# Fitting a minibinder to the helices of an SbtR-like domain

A helical surface that mixes small hydrophobic side chains with long charged ones poses a chemical problem: a binder must cover the nonpolar parts without stripping polar groups of water and leaving them unpaired. Such a site was presented by the transcriptional regulator SbtR-like C-terminal domain-containing protein from Virgisporangium aliadipatigenens.

Target sequence: MEADMTGQLEQLTSDVVALTKERDAGKALGDFFVKLVLHHPEEATFAASGEDSSLRQALAVLLQRAQRGGTMRKDIGVDDLLLLAVGAVAAVGHAGEDESARRRTVTVFRDGLKGRRLSRGR

Starting minibinder, 91 residues: SSLNFKVLRMTVKKKYANIVENLIKRFRKANGIPYVGGNGPDSNIIIFSSKDRLSFYIFLPKDKFEELKKKYVEEYERDKKKFEEEEKKKQ

In silico complex, binder last:
């Protein structure tokens, strides 16, 4: 029985399913992205490589709802989201034990999900 | 977020999927709650498929979650046993 990875993937999937009911799906997805990269790098990598994982399917639902809410860019799919998560895991890994650099790095990746017009000033 | 529900996950082999669907319908009918499937915002059940399994994510009232979880598990095991006994009679 593959309880260790399977149990963690199941819990993350249940968390994402619950997040699909959040009023601000974009914020929920962004917060989950940060949690996934910082605290669940192995599960992020597995989801990016697996074709039919429940975590992937749940993330696709949450992403779709975030895009419909207007706060998340519409030109990406769940495969792009997971590719970015794996990239962020690698980038965070290079920051080592520098917690501020790790958090800065992942939040820059997360903000990229929000689209080109978010946070643009004059 | 303070949501008024908790999520019950039931992962079963596809041959037992109708047992879970019937449980959901029975409990919702008993509580006057319509069955609303699919991935839309009004859904109260989300279902994911893999090769040989279905995973049911069932939204249940937070204040009754442990009571309902126990009943789902108990009735699932009862109905699965009955299904398996009926399948043996067909052989």
């Amino acid at each position: 029985m593959e309880a260790d990875m399977t149990g963690q993937l199941e819990q993350l999937t249940s968390d994402v399913v619950a997040l699909t009911k959040e009023r601000d799906a974009g914020k929920a997805l962004g917060d989950f992205f940060v949690k996934l990269v910082l605290h669940h790098p192995e599960e992020a990598t597995f989801a990016a490589s697996g074709e039919d994982s429940s975590l992937r399917q749940a993330l696709a639902v949450l992403l779709q709802r975030a895009q419909r809410g207007g706060t998340m860019r519409k030109d990406i799919g769940v495969d792009d989201l997971l590719l970015l998560a794996v990239g962020a895991v690698a980038a965070v890994g290079h920051a080592g034990e520098d917690e501020s650099a790790r958090r800065r790095t992942v939040t820059v990746f997360r903000d990229g999900l929000k689209g080109r017009r978010l946070s643009r000033g004059r | 977020s303070s949501l008024n529900f908790k999520v019950l996950r039931m992962t079963v082999k596809k041959k037992y999927a109708n047992i879970v669907e019937n449980l959901i319908k029975r409990f919702r009918k008993a509580n006057g709650i319509p069955y609303v499937g699919g991935n839309g915002p009004d859904s109260n059940i989300i279902i994911f498929s893999s090769k040989d399994r279905l995973s049911f994510y069932i939204f249940l009232p937070k204040d009754k979650f442990e009571e309902l979880k126990k009943k789902y598990v108990e009735e699932y095991e009862r109905d699965k046993k009955k299904f398996e006994e009926e399948e043996k009679k067909k052989q």

All structures and binding changes described here were predicted by computation, and none was observed experimentally.

The starting binder laid three strands against the target's helices. Its F5, V7, F48, Y57 and F59 covered the surface around target V17 and A18, with F48 also reaching S54, Q57 and A58. Binder R9 formed a salt bridge with target E10, while loops supplied hydrogen bonds to target K21, E22 and Q57. Each round mutated the best design so far, called the parent, and was compared with it.

## Round 1: I46→L

The mutation I46→L, in the binder's second strand, was predicted to boost binding. Isoleucine had only grazed target V17 and T20, whereas leucine packed against V17. Moving the branch one carbon farther from the backbone probably let the same hydrophobic volume fit the valine better. This variant became the parent.

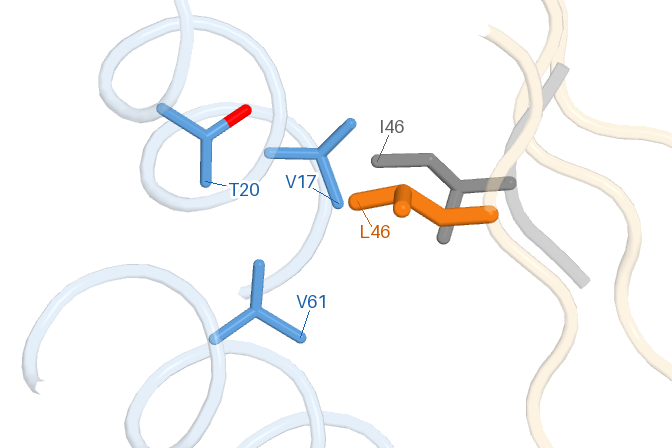
I46→L beside target V17, T20 and V61, with the old side chain in gray, the new one in orange and target residues in blue. Dashes in these pictures mark polar contacts in a single prediction; some don't hold up in repeat predictions, and the text doesn't count them.

## Round 2: S49→H

With S49→H, at the end of the second strand, expected affinity was essentially unchanged. Serine and histidine both hydrogen-bonded to target Q57 through the backbone, which may explain why the side chain mattered little. The parent kept serine.

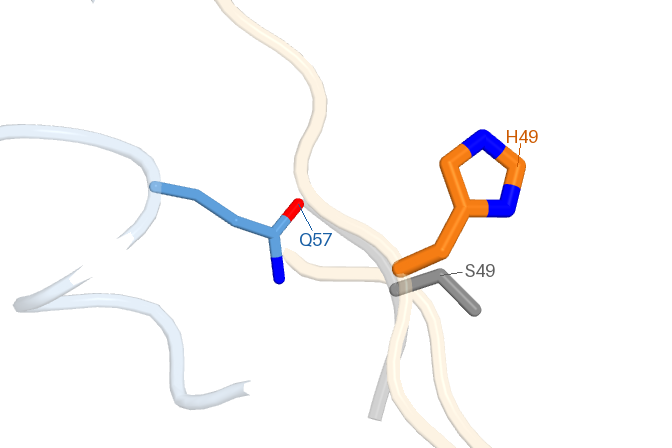
S49→H near target Q57.

## Round 3: N44→E

The loop mutation N44→E was expected to reduce affinity. Asparagine had brushed target K21, and glutamate made no lasting target contact, so a negative charge near the lysine yielded no salt bridge. Losing so marginal a contact hardly explained the decline; an altered loop shape was one possibility. N44 stayed.

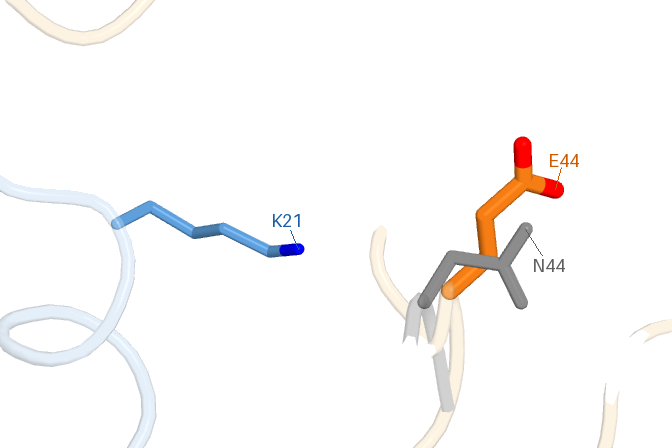
N44→E near target K21.

## Round 4: P41→E

P41→E, in the same binder loop, left predicted binding about where it was. Proline had rested on target R68 in this parent, while glutamate only skimmed target K21. Again, an acid beside basic residues found no firm partner, and the mutation was dropped.

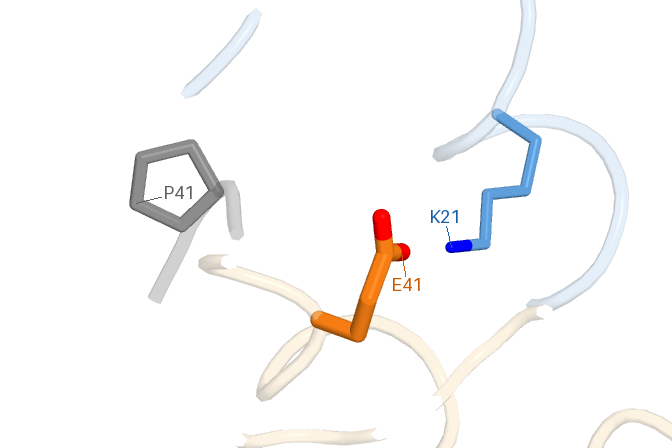
P41→E near target K21, with the old binder overlaid on the new pose.

## Round 5: R9→Y/L46→S/Y57→I

Mutating all three strands with R9→Y/L46→S/Y57→I was predicted to diminish binding sharply. The variant could not be placed reliably on the target. In the parent, R9 had paired with target E10, L46 had touched V17, and Y57 had covered T13, S14 and V17. Removing a charge and shrinking two packing residues probably undermined that surface, though the blame could not be divided. The parent was retained.

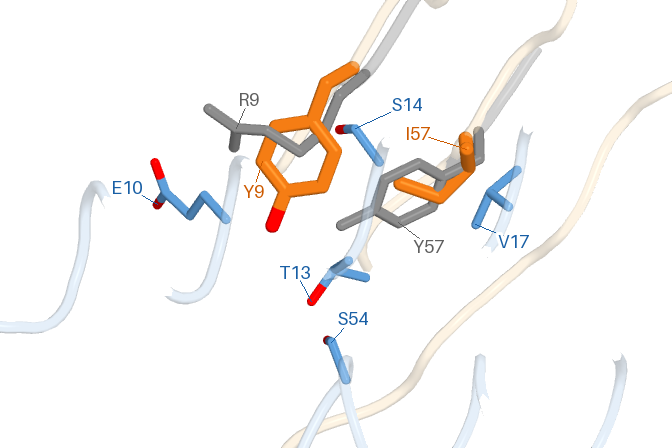
R9→Y and Y57→I near target E10, T13, S14 and V17, with the variant overlaid on the earlier pose.

## Round 6: L3→Y/S50→G

The loop pair L3→Y/S50→G was expected to enhance affinity. Binder L3 had packed against target E22; tyrosine kept that contact, added a hydrogen bond to E22 and extended onto A18. A ring with a polar tip suits such a border between nonpolar and acidic surface. Position 50 had no steady target contact as either residue, making tyrosine the likelier contributor, although it was never tested alone. Both mutations were carried forward.

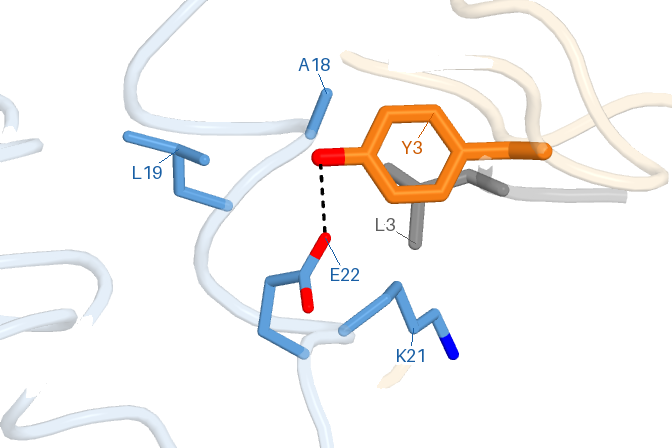
L3→Y beside target A18, L19, K21 and E22.

## Round 7: N22→D

N22→D, in the binder's first helix, made no appreciable difference to predicted binding. Neither the amide nor the acid engaged the target, and the parent stood.

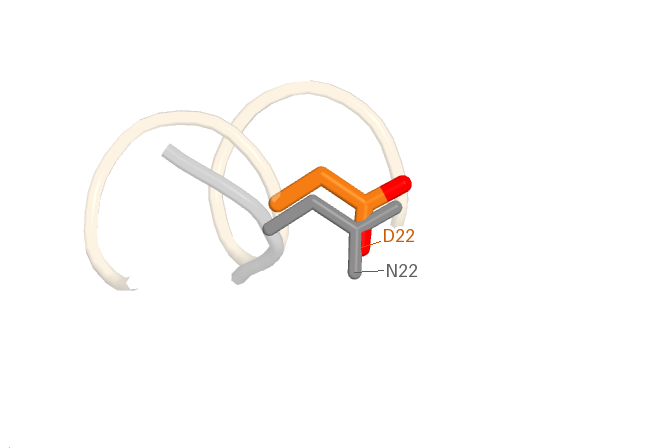
N22→D, with no target residue close enough to be shown.

## Round 8: F48→M/Y57→H/F59→W

For F48→M/Y57→H/F59→W, a large reduction in affinity was expected. No dependable binding pose emerged. The parent's three rings, on the second and third strands, had converged on target V17, with F48 also reaching T13, S54, Q57 and A58, and F59 lying against K21. A flexible chain, a smaller polar ring and a bulkier ring apparently could not reproduce that fit together. The variant was discarded.

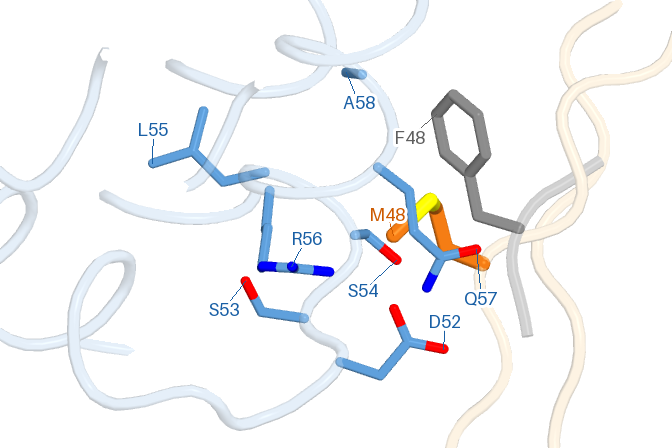
F48→M near target S54, Q57 and A58, with the variant overlaid on the earlier pose.

## Round 9: N39→Y/L60→V

Predicted binding held roughly steady after N39→Y/L60→V. In its loop, Y39 preserved asparagine's packing on target V61 and added a backbone hydrogen bond to R65. Position 60, on the third strand, remained out of contact. Elsewhere, binder V7 reached target S14, Y57 reached S54, and P41 made a backbone hydrogen bond to K21. These extra contacts brought no evident advantage, and the pair was not adopted.

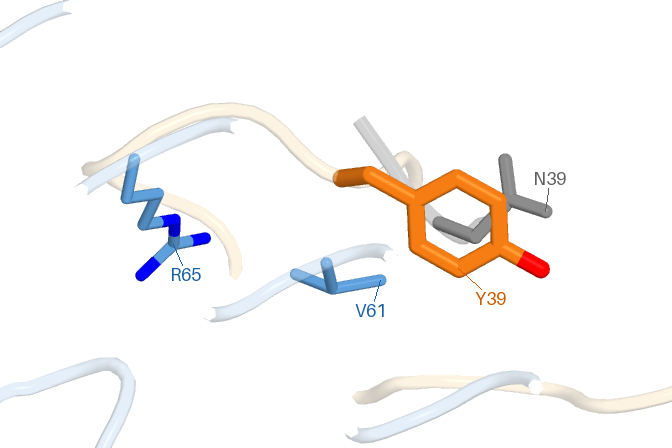
N39→Y beside target V61 and R65, with the old binder overlaid on the new pose.

## Round 10: F27→V/R28→F/N39→Y

The combination F27→V/R28→F/N39→Y was predicted to boost binding. Y39 again kept the packing on target V61 and gained a backbone hydrogen bond to R65, while binder P41 bonded to target K21. Those contacts had also appeared in round 9 without benefit, so they were an incomplete explanation. Positions 27 and 28, in the first helix, had no stable target contact before or after, but may have acted through the binder's fold. All three mutations entered the parent.

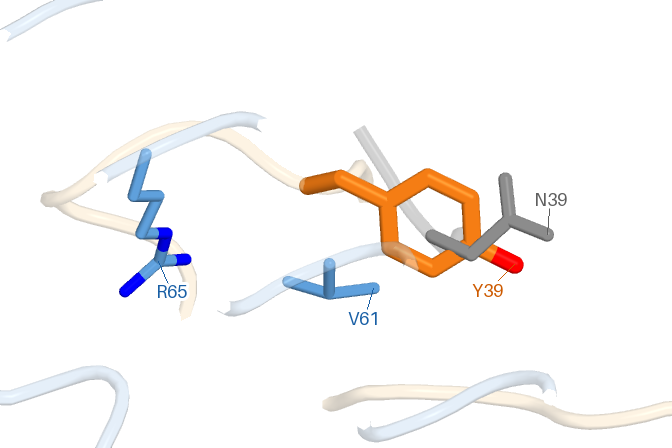
N39→Y near target V61 and R65, with the old binder overlaid on the new pose.

## Round 11: N22→D

On the new parent, N22→D was expected to leave affinity much the same. This binder position still lay clear of the target, even with its helix altered nearby. Asparagine remained.

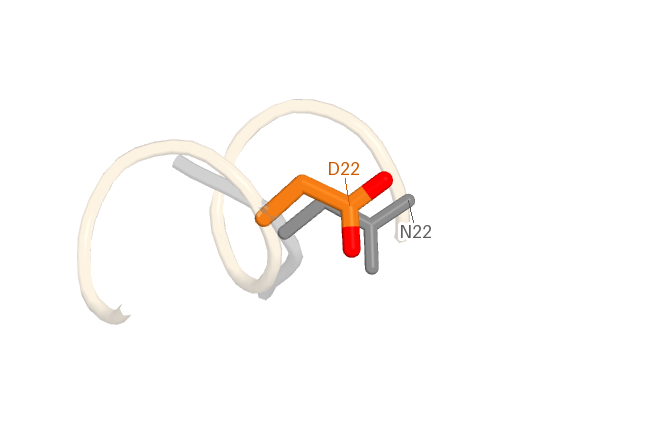
N22→D in the binder, with no target residue within drawing range.

## Round 12: F59→I

F59→I, on the third strand, was predicted to diminish binding. Isoleucine touched the same target residues, V17 and K21, but probably covered the valine and the lysine's aliphatic stem less fully than a flat ring. The binder's N-terminus also rearranged: Y3 traded target A18 for L19 and lost its hydrogen bond to E22, while binder N4 gained hydrogen bonds to that glutamate. Phenylalanine was kept.

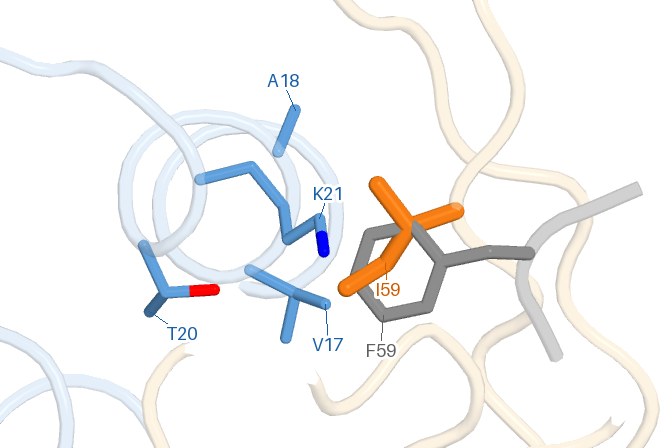
F59→I beside target V17, A18, T20 and K21.

## Round 13: P41→W/S55→N

Reduced affinity was expected for P41→W/S55→N. Tryptophan preserved the loop's backbone hydrogen bond to target K21, and on the third strand N55 turned serine's glancing contact with target S54 into a hydrogen bond. The contacts therefore did not explain the loss. Accommodating the bulky indole or desolvating the new amide might have been costly, and neither mutation was kept.

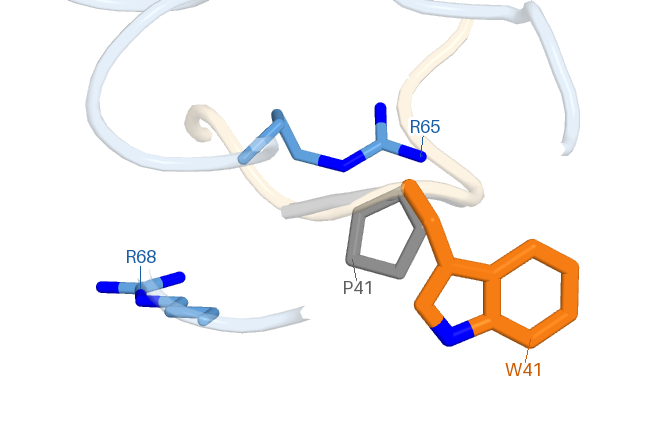
P41→W near target R65 and R68.

## Round 14: Y39→G

Removing a loop side chain with Y39→G had little effect on predicted binding. Tyrosine's packing on target V61 and backbone hydrogen bond to R65 both faded to faint contacts. This suggested that the edge of the site contributed little, and that the tyrosine was not needed to sustain the gain of round 10. The parent nevertheless retained Y39.

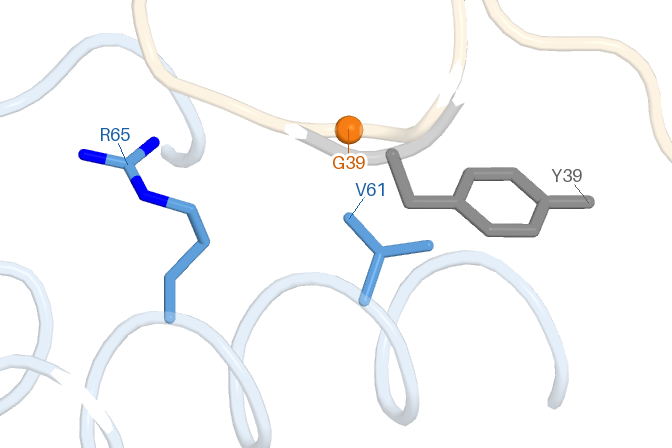
Y39→G beside target V61 and R65.

## Round 15: R9→L/L46→V/F59→E

R9→L/L46→V/F59→E was expected to reduce affinity severely. The resulting pose was too uncertain to interpret. Leucine could not replace R9's salt bridge to target E10, valine shortened the side chain that had reached V17, and glutamate put a charge where F59 had packed on V17 and K21. Any of these could have contributed, and none was carried forward.

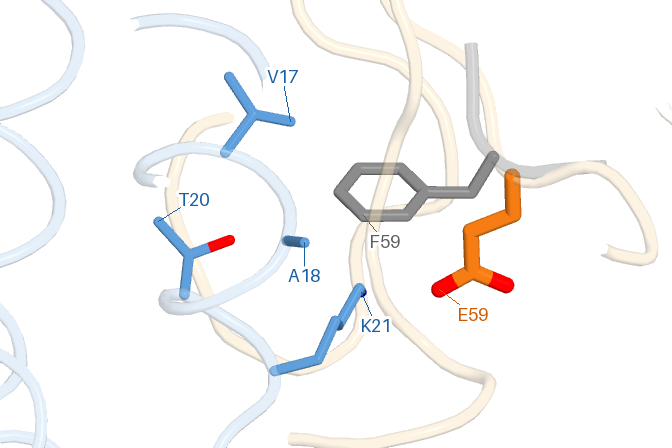
F59→E near target V17, A18, T20 and K21, with the variant overlaid on the earlier pose.

## Round 16: F48→N

The single mutation F48→N was predicted to diminish binding drastically. Phenylalanine had spanned two target helices, touching V17 on one and S54, Q57 and A58 on the other; with asparagine, no credible pose remained. A short polar amide presumably could not fill that space. This tied a large loss to one position, and F48 stayed.

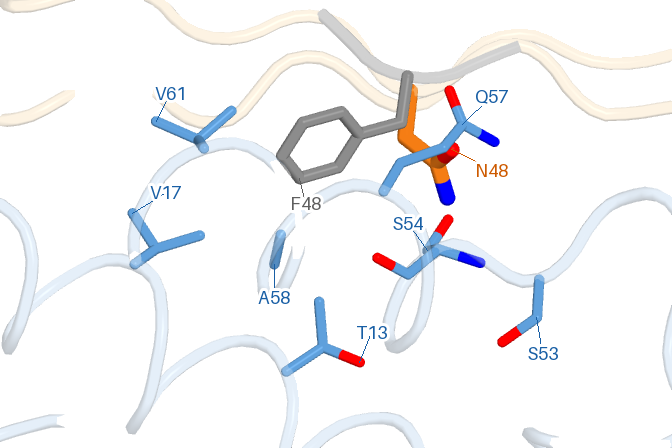
F48→N near target V17, S54, Q57 and A58, with the variant overlaid on the earlier pose.

## Round 17: L60→V

Tried alone, L60→V was expected to enhance affinity. Neither side chain held a contact with the target, but binder S1 gained a hydrogen bond to target E22 and binder V7 packed on S14. Valine favors strand conformations and may have settled the sheet beside F59. Since it had brought no gain alongside N39→Y in round 9, any such effect apparently depended on context. This variant became the parent.

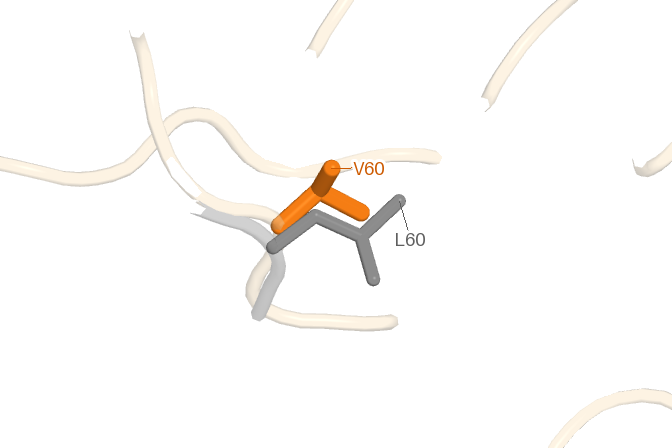
L60→V, with no target residue near enough to be drawn.

## Round 18: R9→Q/Y39→H/F48→A

Predicted binding fell steeply with R9→Q/Y39→H/F48→A. Q9 still packed on target E10 but lost the salt bridge, and H39 kept the contact with V61. A48 touched target S54 and Q57 but no longer reached V17 or A58. Rounds 14 and 16 pointed to position 48 more than 39, though the lost charge could also have mattered. The variant was set aside.

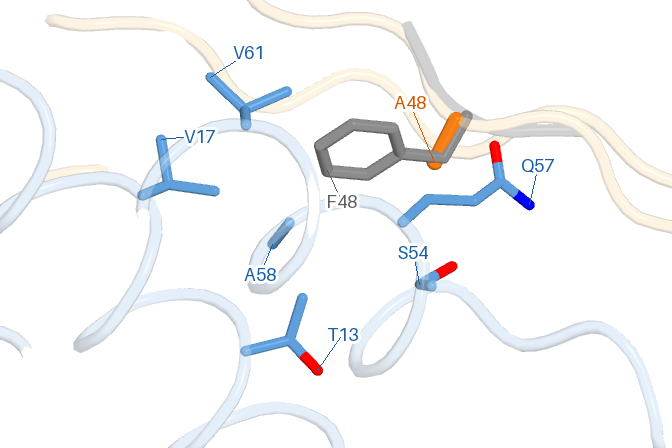
F48→A among target T13, V17, S54, Q57, A58 and V61.

## What this target wants from a binder

The best design came from round 17 and carried L3→Y/F27→V/R28→F/N39→Y/I46→L/S50→G/L60→V. Its interface was modelled with confidence, and it was predicted to bind far better than the starting design.

Final sequence: SSYNFKVLRMTVKKKYANIVENLIKRVFKANGIPYVGGYGPDSNILIFSGKDRLSFYIFVPKDKFEELKKKYVEEYERDKKKFEEEEKKKQ

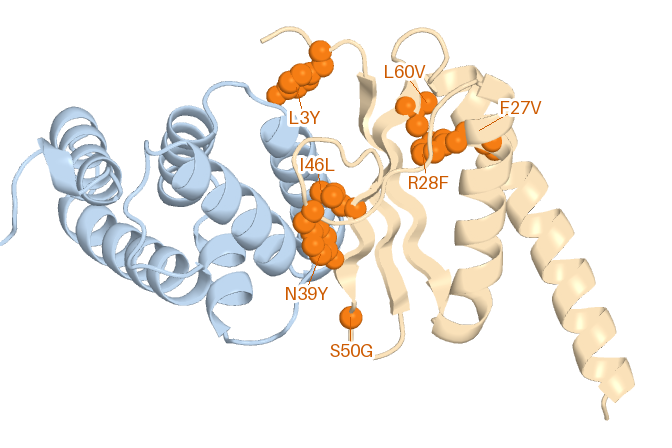
The final complex, with the target in pale blue, the binder in pale orange and side chains that differ from the start as orange spheres.

The predictions favored close hydrophobic coverage of target V17: binder F48 bridging the helices, an aromatic F59 lying against K21, and leucine over isoleucine at 46. Binder F5, V7 and Y57 completed that surface, though none was tested alone. At the rim, the favored designs paired binder R9 with target E10 and Y3 with A18 and E22, with both positions varied only in combinations. Backbone hydrogen bonds from binder P41 and S43 to target K21, and from S49 to Q57, completed the interface.

Binder positions 22, 39 and 49 tolerated the substitutions tried, while valine at 60 appeared to help indirectly. The predictions argued against small or polar residues at 48, against giving up the ring at 59, and against changing several central packing residues at once. Glutamates added to the loop near target K21 brought no predicted benefit, and extra peripheral hydrogen bonds did not guarantee one.